# Fitting a nanobody to an acidic helical face of CdiI

This site on a Pseudomonas CdiI immunity protein domain-containing protein posed a problem of mixed chemistry. Its helices displayed isoleucine, leucine and alanine among many glutamates, so a binder had to cover nonpolar surface while leaving nearby charges paired or in water.

Target sequence: MKRKPEYFVLRSLLFLFDIDNTHDDAREKIIVSKDVNDKEELAELFDILMKPEFLSYSEREREWCIETLIYYLEIDDNFDAIFTKITTYFDDDVEDQRQFMQVLLECLARYQHEHLKDDKA

Starting nanobody (VHH): QLQLVESGGGLVQAGGSLRLSCTASGSSRLMGWFRQGPGKEREFVASILVVLSIIWYVDSVKGRFTISRDNAKNTLYLQMNSLKSEDTAVYYCAANTSVNVSLYEHWGKGTRVTVSS

Folding the sequences together gives this model.
């Protein structure tokens, strides 16, 4: 059953980086160690912190996340509705919010394909 | 009915390169490459969202393989560099008219790649 795209879905994904999340010194050190404005470092950050969280979701939830990202990217959203509402541990402000979300989509799609391979009978 | 025709497979020595092509008979929103090695299940290699040009790879090929698309020719490419024996497989082009990355509706017949040591 396909759910509608919602900003709440994207905010939930990014909560991992939010200062309102449960305090964790190791996680915070990892977050500040990466330049979120460098595509390769951002992808590394997602691989370390987002991948385990994303793979813990149900198949339907993972599909919903990916399709929501694709929807908002395709309608040329700038994601101000998300980035103005969160306060992150990032050492730098996100300079290009669409690029941030494009890298996120690339990572999640990769994780989804790798996970489905492992589940195939 | 969307049809996909692969070409470019062959025999190559380890460390070598090959370029695979896939010509599609019509439009799609998602295109990708899968492969099936001897005695193995089919596995994902690389995909592209056609409109957004957003690309992702399986970890084992990242940095070695490059997916690309010629929109004018309706053709998908896979440039395979630094080939290893474990890359030996039948490579399949796949496509979907939706953006669901978990489901590919259309498949080519495949092109064989053999990497010798």
């Amino acid at each position: 059953m396909k759910r509608k795209p919602e900003y709440f879905v994207l905010r939930s994904l990014l909560f991992l980086f939010d200062i309102d999340n449960t305090h964790d010194d190791a996680r915070e050190k990892i977050i500040v160690s990466k330049d979120v404005n460098d595509k390769e470092e951002l992808a590394e950050l997602f691989d370390i912190l987002m991948k385990p969280e994303f793979l813990s979701y149900s198949e339907r939830e993972r599909e919903w996340c990916i399709e929501t990202l694709i929807y908002y990217l395709e309608i040329d959203d700038n994601f101000d509705a998300i980035f103005t509402k969160i306060t992150t541990y990032f050492d730098d402000d996100v300079e290009d919010q669409r690029q941030f979300m494009q890298v996120l989509l690339e990572c999640l799609a990769r994780y989804q394909h790798e996970h489905l391979k492992d589940d195939k009978a | 009915q969307l049809q996909l025709v692969e070409s470019g497979g062959g025999l190559v020595q380890a460390g070598g390169s090959l370029r695979l092509s896939c010509t599609a008979s019509g439009s799609s929103r998602l295109m990708g490459w899968f492969r099936q090695g001897p005695g193995k299940e089919r596995e994902f290699v690389a995909s592209i969202l056609v409109v957004l040009s957003i690309i992702w790879y399986v970890d084992s090929v990242k940095g070695r393989f490059t997916i690309s698309r010629d929109n004018a020719k309706n053709t998908l490419y896979l440039q395979m560099n630094s080939l290893k024996s474990e890359d030996t497989a039948v490579y399949y082009c796949a496509a979907n008219t939706s953006v669901n990355v978990s489901l590919y509706e259309h498949w080519g017949k495949g092109t064989r790649v053999t990497v010798s040591s």

Every structure and outcome here reflected a computational model's reading of the interface, and none was measured at the bench. Numbering is sequential along each chain, not by an antibody scheme.

At the start, binder Leu49, Leu52, Ile54 and Trp56 lay across a surface running from target Ile70 to His113. Binder Arg29 and Asp59 formed salt bridges with target Glu74 and Arg110, respectively. Each variant was compared with the parent sequence, meaning the best design up to that point, and its swaps were kept only if predicted binding improved.

## V99H

Binder Val99, which rested against target Ile70, became histidine. Predicted binding was reduced. No reliable pose emerged, so the larger, more polar ring may have been hard to accommodate in this sequence.

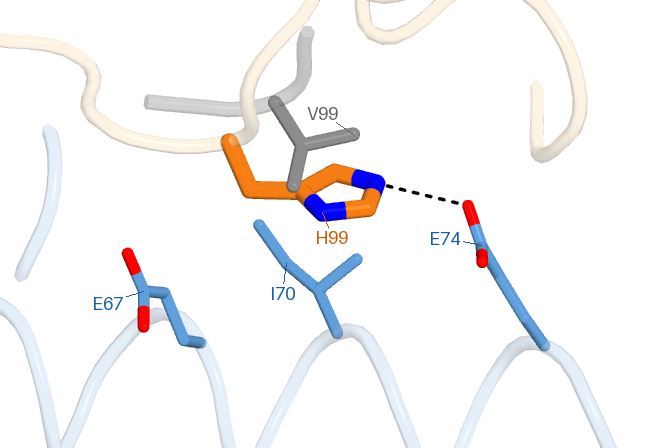
V99H, with the old side chain in gray, the new one in orange, and target Glu67, Ile70 and Glu74 in blue. Only one of the repeated predictions is pictured each time, with dashes for its possible hydrogen bonds; the text follows the consensus of the predictions, so the two can differ.

## V51A+S102Q

Binder Val51 had no steady partner, while Ser102 hydrogen-bonded to target Glu59 and Gln112. Swapping them for alanine and glutamine improved predicted binding, and this became the parent sequence.

Ala51 grazed target Glu74. The glutamine kept a bond to target Gln112 and reached Leu116, although binder Trp56 lost target Arg110 and His113. The longer reach may have helped, but neither swap was tested alone.

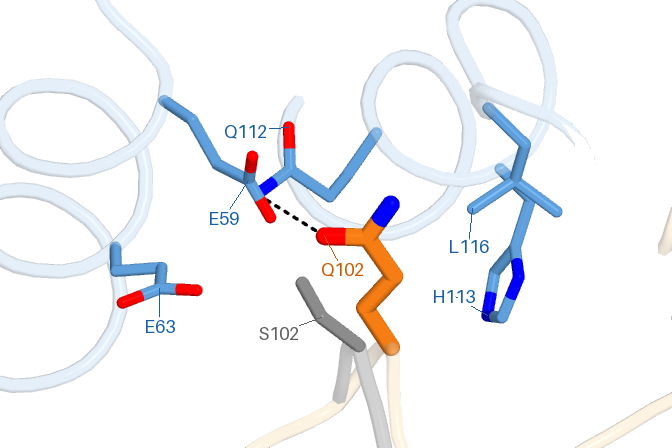
S102Q beside target Glu59, Glu63, Gln112, His113 and Leu116.

## A51Y+I55N

Tyrosine and asparagine replaced binder Ala51 and Ile55, which only brushed target Glu74 and Glu106, respectively. Predicted binding was essentially unchanged. Tyr51 leaned on Glu74 and Asn55 stayed marginal, suggesting tolerant edge positions, though opposing effects could have cancelled.

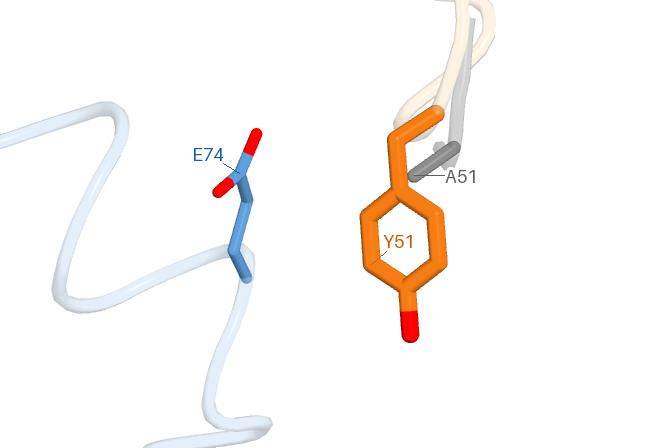
A51Y next to target Glu74.

## L52F

Binder Leu52 sat against target Leu73 and Glu74. With phenylalanine there, predicted binding was sharply reduced. The nanobody could not be placed with confidence, perhaps because a broad, rigid ring did not fit where branched leucine had.

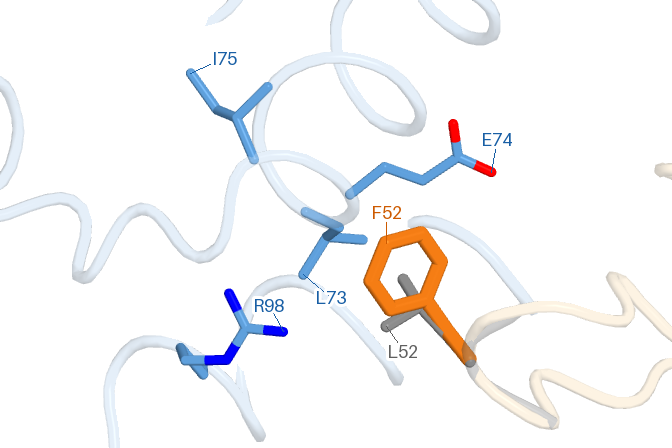
L52F laid onto the parent's pose, near target Leu73, Glu74, Ile75 and Arg98.

## V99I

In this parent sequence, binder Val99 touched target Glu67 and Ile70. Isoleucine added one carbon, and predicted binding was greatly reduced. There was no dependable pose to inspect, but limited room against that helix was a plausible cause.

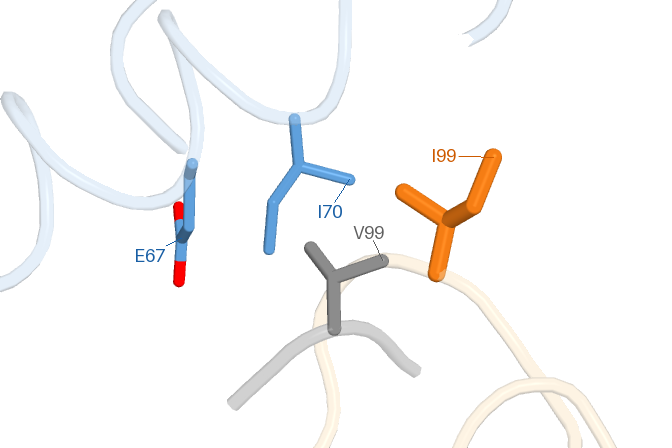
V99I laid onto the parent's pose, with target Glu67 and Ile70.

## L30I

Binder Leu30, which made no lasting target contact, became its isomer isoleucine. The swap improved predicted binding and was carried forward. Ile30 had no steady partner either, so the contacts did not explain the gain.

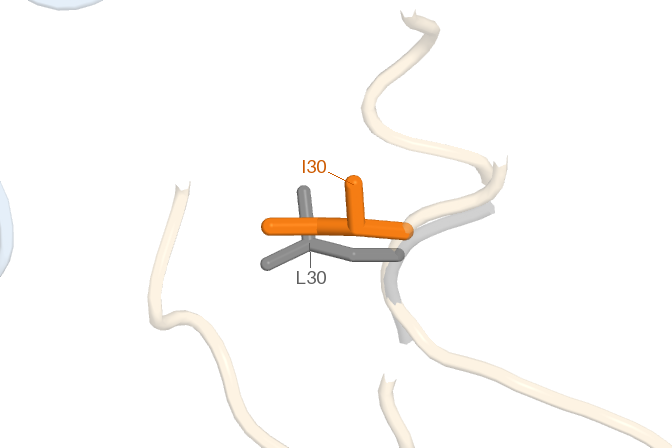
L30I, with no target residue close enough to be drawn.

## I54L+N100K

Leucine replaced binder Ile54, which nestled among target Gln102, Leu105 and Glu106, and lysine replaced binder Asn100, which skimmed target Glu63. Together they strongly reduced predicted binding and left no credible pose. Altered branching at 54 may have spoiled a close fit, but the lysine could also have been responsible.

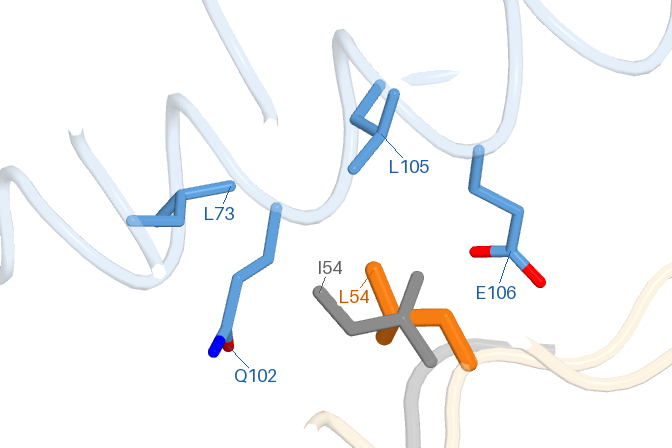
I54L among target Leu73, Gln102, Leu105 and Glu106.

## W56Y+Q102T

Binder Trp56 covered target Glu106 and Ala109, while binder Gln102 bonded to the backbone of target Gln112 and touched Leu116. With tyrosine and threonine in their places, predicted binding was much reduced.

Tyr56 contacted target Ala109 and His113 but not Glu106. Thr102 lay against target Gln112, His113 and Leu116 without the hydrogen bond. Either loss could have mattered.

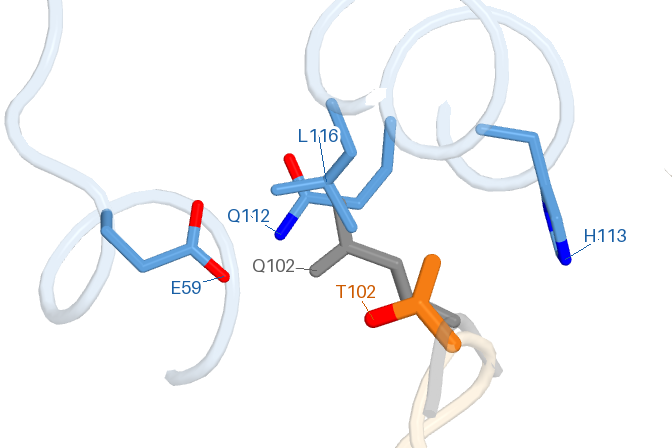
Q102T with target Glu59, Gln112, His113 and Leu116.

## L52F+I55Y

Aromatic rings replaced binder Leu52, which met target Leu73 and Glu74, and binder Ile55, at the fringe of target Glu106. Predicted binding was heavily reduced, with no trustworthy pose. Since L52F had done the same alone, the tyrosine's effect could not be read.

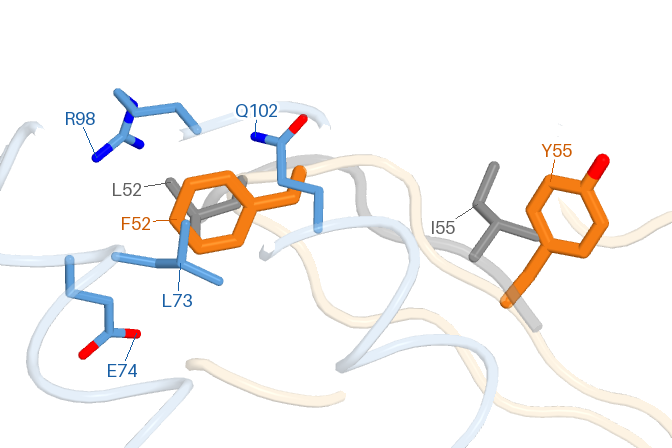
L52F+I55Y near target Leu73, Glu74, Arg98 and Gln102.

## V99H with L30I+V51A+S102Q

Histidine again replaced binder Val99, here in contact with target Glu67 and Ile70. This left predicted binding about unchanged, and valine stayed.

His99 made a backbone hydrogen bond with target Lys2. Binder Arg29 switched from target Glu74 to Glu67, and Trp56 regained target Arg110 and His113. Losses elsewhere, including binder Val101 against target Ala109, may have offset these gains.

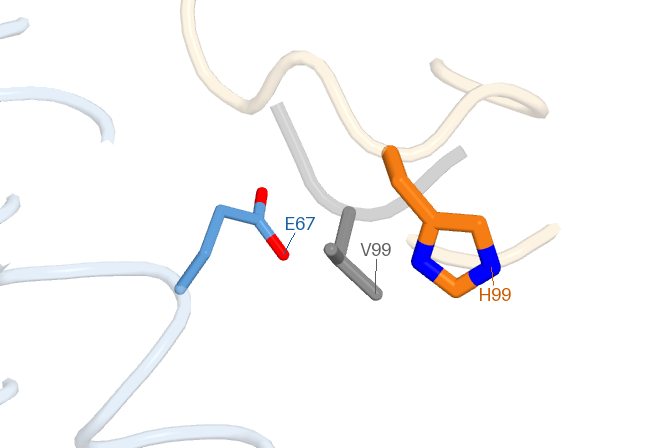
V99H near target Glu67, with the old binder laid onto the new pose.

## I55M+Q102S

Binder Ile55, lightly touching target Glu106, became methionine. Binder Gln102, which engaged target Gln112 and Leu116, returned to serine. Predicted binding improved, so the parent sequence now carried L30I+V51A+I55M.

Both new side chains made only glancing contacts, while binder Asn100 gained a hydrogen bond to target Glu63. The benefit may have been indirect and could not be assigned to either swap.

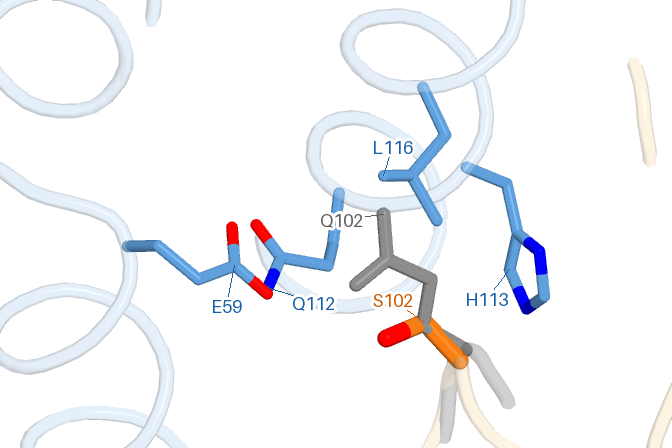
Q102S beside target Glu59, Gln112, His113 and Leu116.

## V99L+Y104D

This variant put leucine at binder Val99, against target Glu67 and Ile70, and aspartate at binder Tyr104, which just reached target His113. A large reduction in predicted binding followed, without a reliable pose. Leucine may have crowded the helix, as suspected for isoleucine, or the added negative charge may have suited this acidic target poorly.

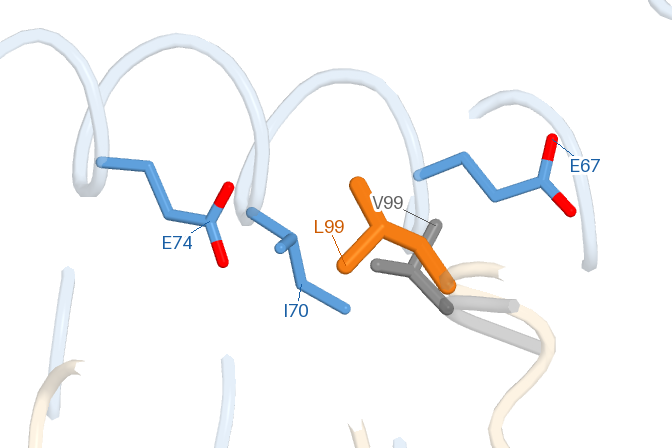
V99L with target Glu67, Ile70 and Glu74.

## L49S+V101W

Binder Leu49 covered target Ile70. Binder Val101 fitted among target Ile66, Ala109 and Gln112, with a backbone hydrogen bond to His113. Changing them to serine and tryptophan severely reduced predicted binding, and no convincing pose remained. One swap removed nonpolar surface and the other added bulk in a probably confined spot, so either could have been the cause.

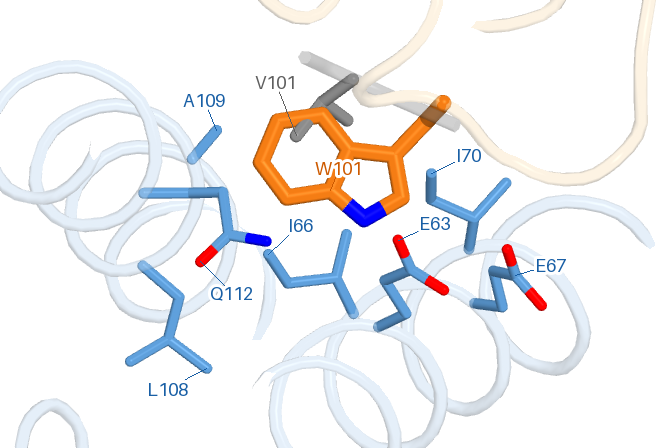
V101W laid onto the parent's pose, among target residues including Ile66, Ile70, Ala109 and Gln112.

## W56Y

Binder Trp56, still on target Glu106 and Ala109, became tyrosine with no accompanying swap. Predicted binding was greatly reduced.

Tyr56 kept Ala109 and hydrogen-bonded to target His113 but gave up Glu106. Binder Ile54 also lost target Leu105, and binder Asp59 lost its salt bridge to target Arg110. The larger indole seemed to support neighboring contacts in a way one new hydrogen bond could not replace.

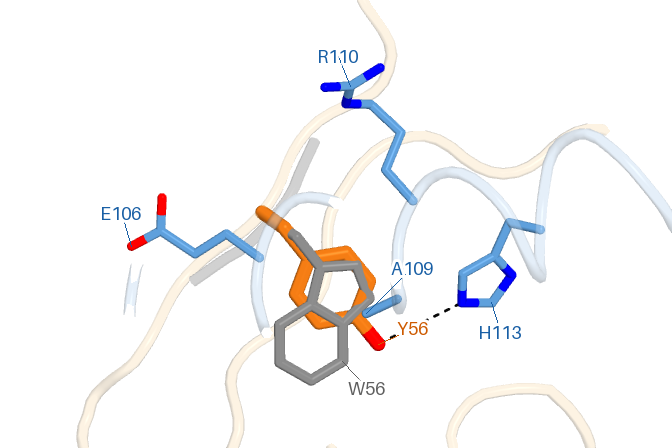
W56Y against target Glu106, Ala109, Arg110 and His113.

## N100D+Y104K

Binder Asn100, hydrogen-bonded to target Glu63, became aspartate, and binder Tyr104, in faint contact with target His113, became lysine. The pair reduced predicted binding. Asp100 put a negative charge beside Glu63, and Lys104 found no steady partner. Repulsion was a likely contributor, though it was not isolated.

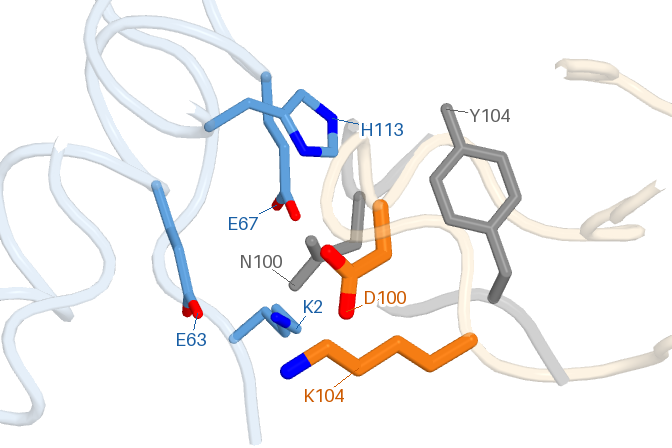
N100D+Y104K with target Lys2, Glu63, Glu67 and His113.

## V99H with L30I+V51A+I55M

Binder Val99 still lay against target Glu67 and Ile70 when it was swapped for histidine in this background. Predicted binding improved, and His99 joined the parent sequence.

The pose shifted, with His99 resting on target Lys2. Binder Arg29 traded target Glu74 for Glu67, Trp56 recovered target Arg110 and His113, and Asn100 released target Glu63. Similar rearrangements had earlier brought no gain, so the value of histidine apparently depended on the surrounding sequence.

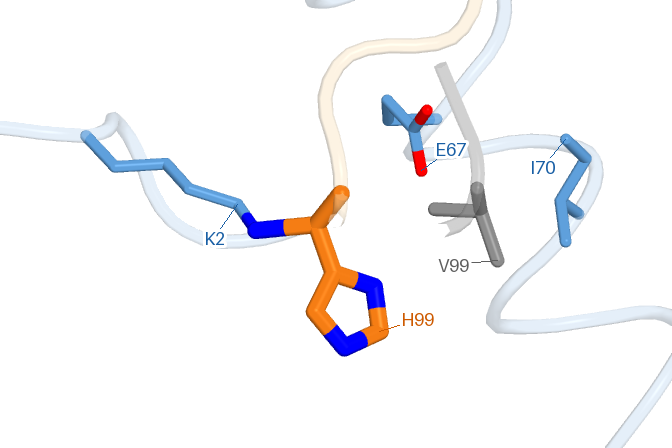
V99H near target Lys2, Glu67 and Ile70.

## S47R+L52F

Arginine replaced binder Ser47, which grazed target His113, and phenylalanine replaced binder Leu52, on target Leu73 and Glu74. Predicted binding was steeply reduced, and the pose became uncertain. Phenylalanine was probably enough to explain this, leaving the arginine's role unknown.

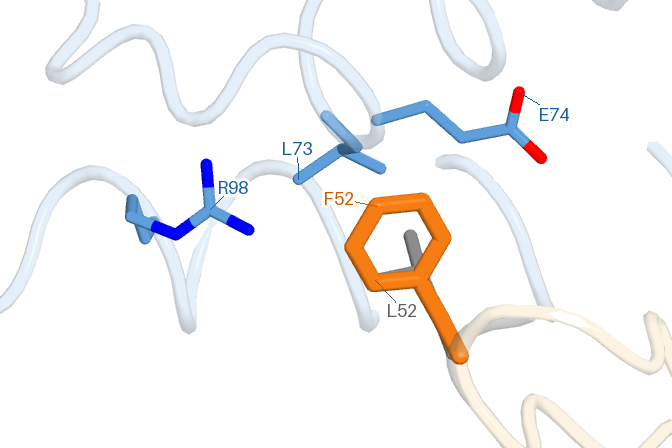
L52F laid onto the parent's pose, beside target Leu73, Glu74 and Arg98.

## W56S

Binder Trp56 now spanned target Glu106, Ala109, Arg110 and His113, hydrogen-bonding to the histidine. Serine in its place left predicted binding drastically reduced. No reliable pose was found, presumably because so small a side chain could not cover two turns of helix.

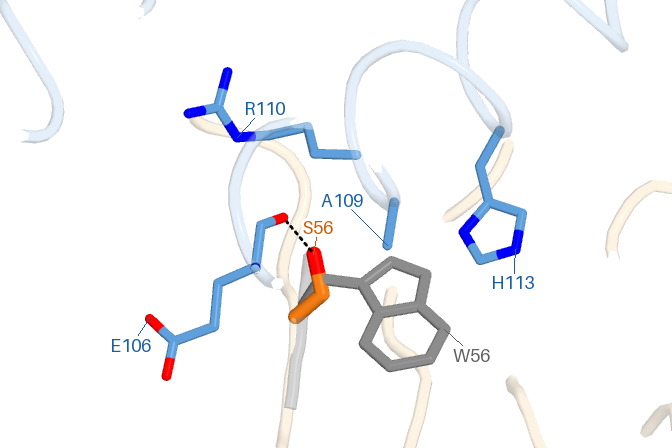
W56S with target Glu106, Ala109, Arg110 and His113.

## What the predictions favored

The best design carried L30I+V51A+I55M+V99H. Its interface was confidently modelled, and its predicted binding was greatly improved over the start.

Final sequence: QLQLVESGGGLVQAGGSLRLSCTASGSSRIMGWFRQGPGKEREFVASILVALSIMWYVDSVKGRFTISRDNAKNTLYLQMNSLKSEDTAVYYCAANTSHNVSLYEHWGKGTRVTVSS

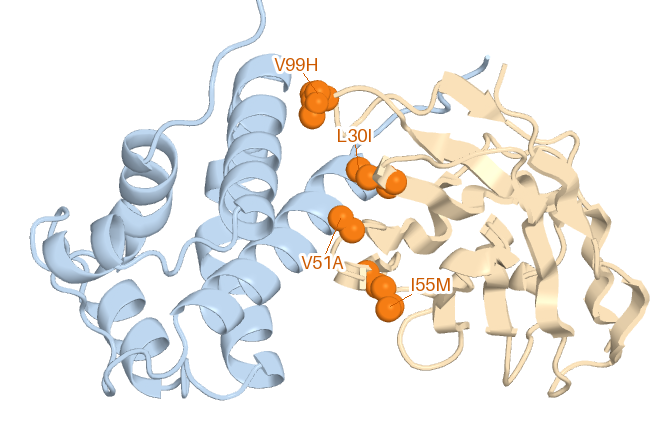
The final complex, with the target in pale blue, the binder in pale orange and side chains that differ from the start as orange spheres.

The predictions favored a closely fitted nonpolar center: binder Leu49 on target Ile70, Leu52 on target Leu73, Ile54 on target Leu105, Val101 on target Ile66, and Trp56 along the target helix from Glu106 to His113. Single swaps supported leucine at 52 and tryptophan at 56, whereas the evidence for 49, 54 and 101 came from paired swaps.

Around that center they favored complementary polar groups, with binder Arg29 and Asp59 pairing with target Glu67 and Arg110, and binder Ser102 and Tyr104 hydrogen-bonding to target Gln112 and His113. Isoleucine was preferred at binder position 30, positions 51 and 55 accepted varied side chains, and histidine at 99 helped in only one of three backgrounds.

The binder changes they disfavored were phenylalanine at 52, smaller residues at 56 and larger aliphatic residues at 99, along with, less certainly, bulk at 101 and an acid facing target Glu63.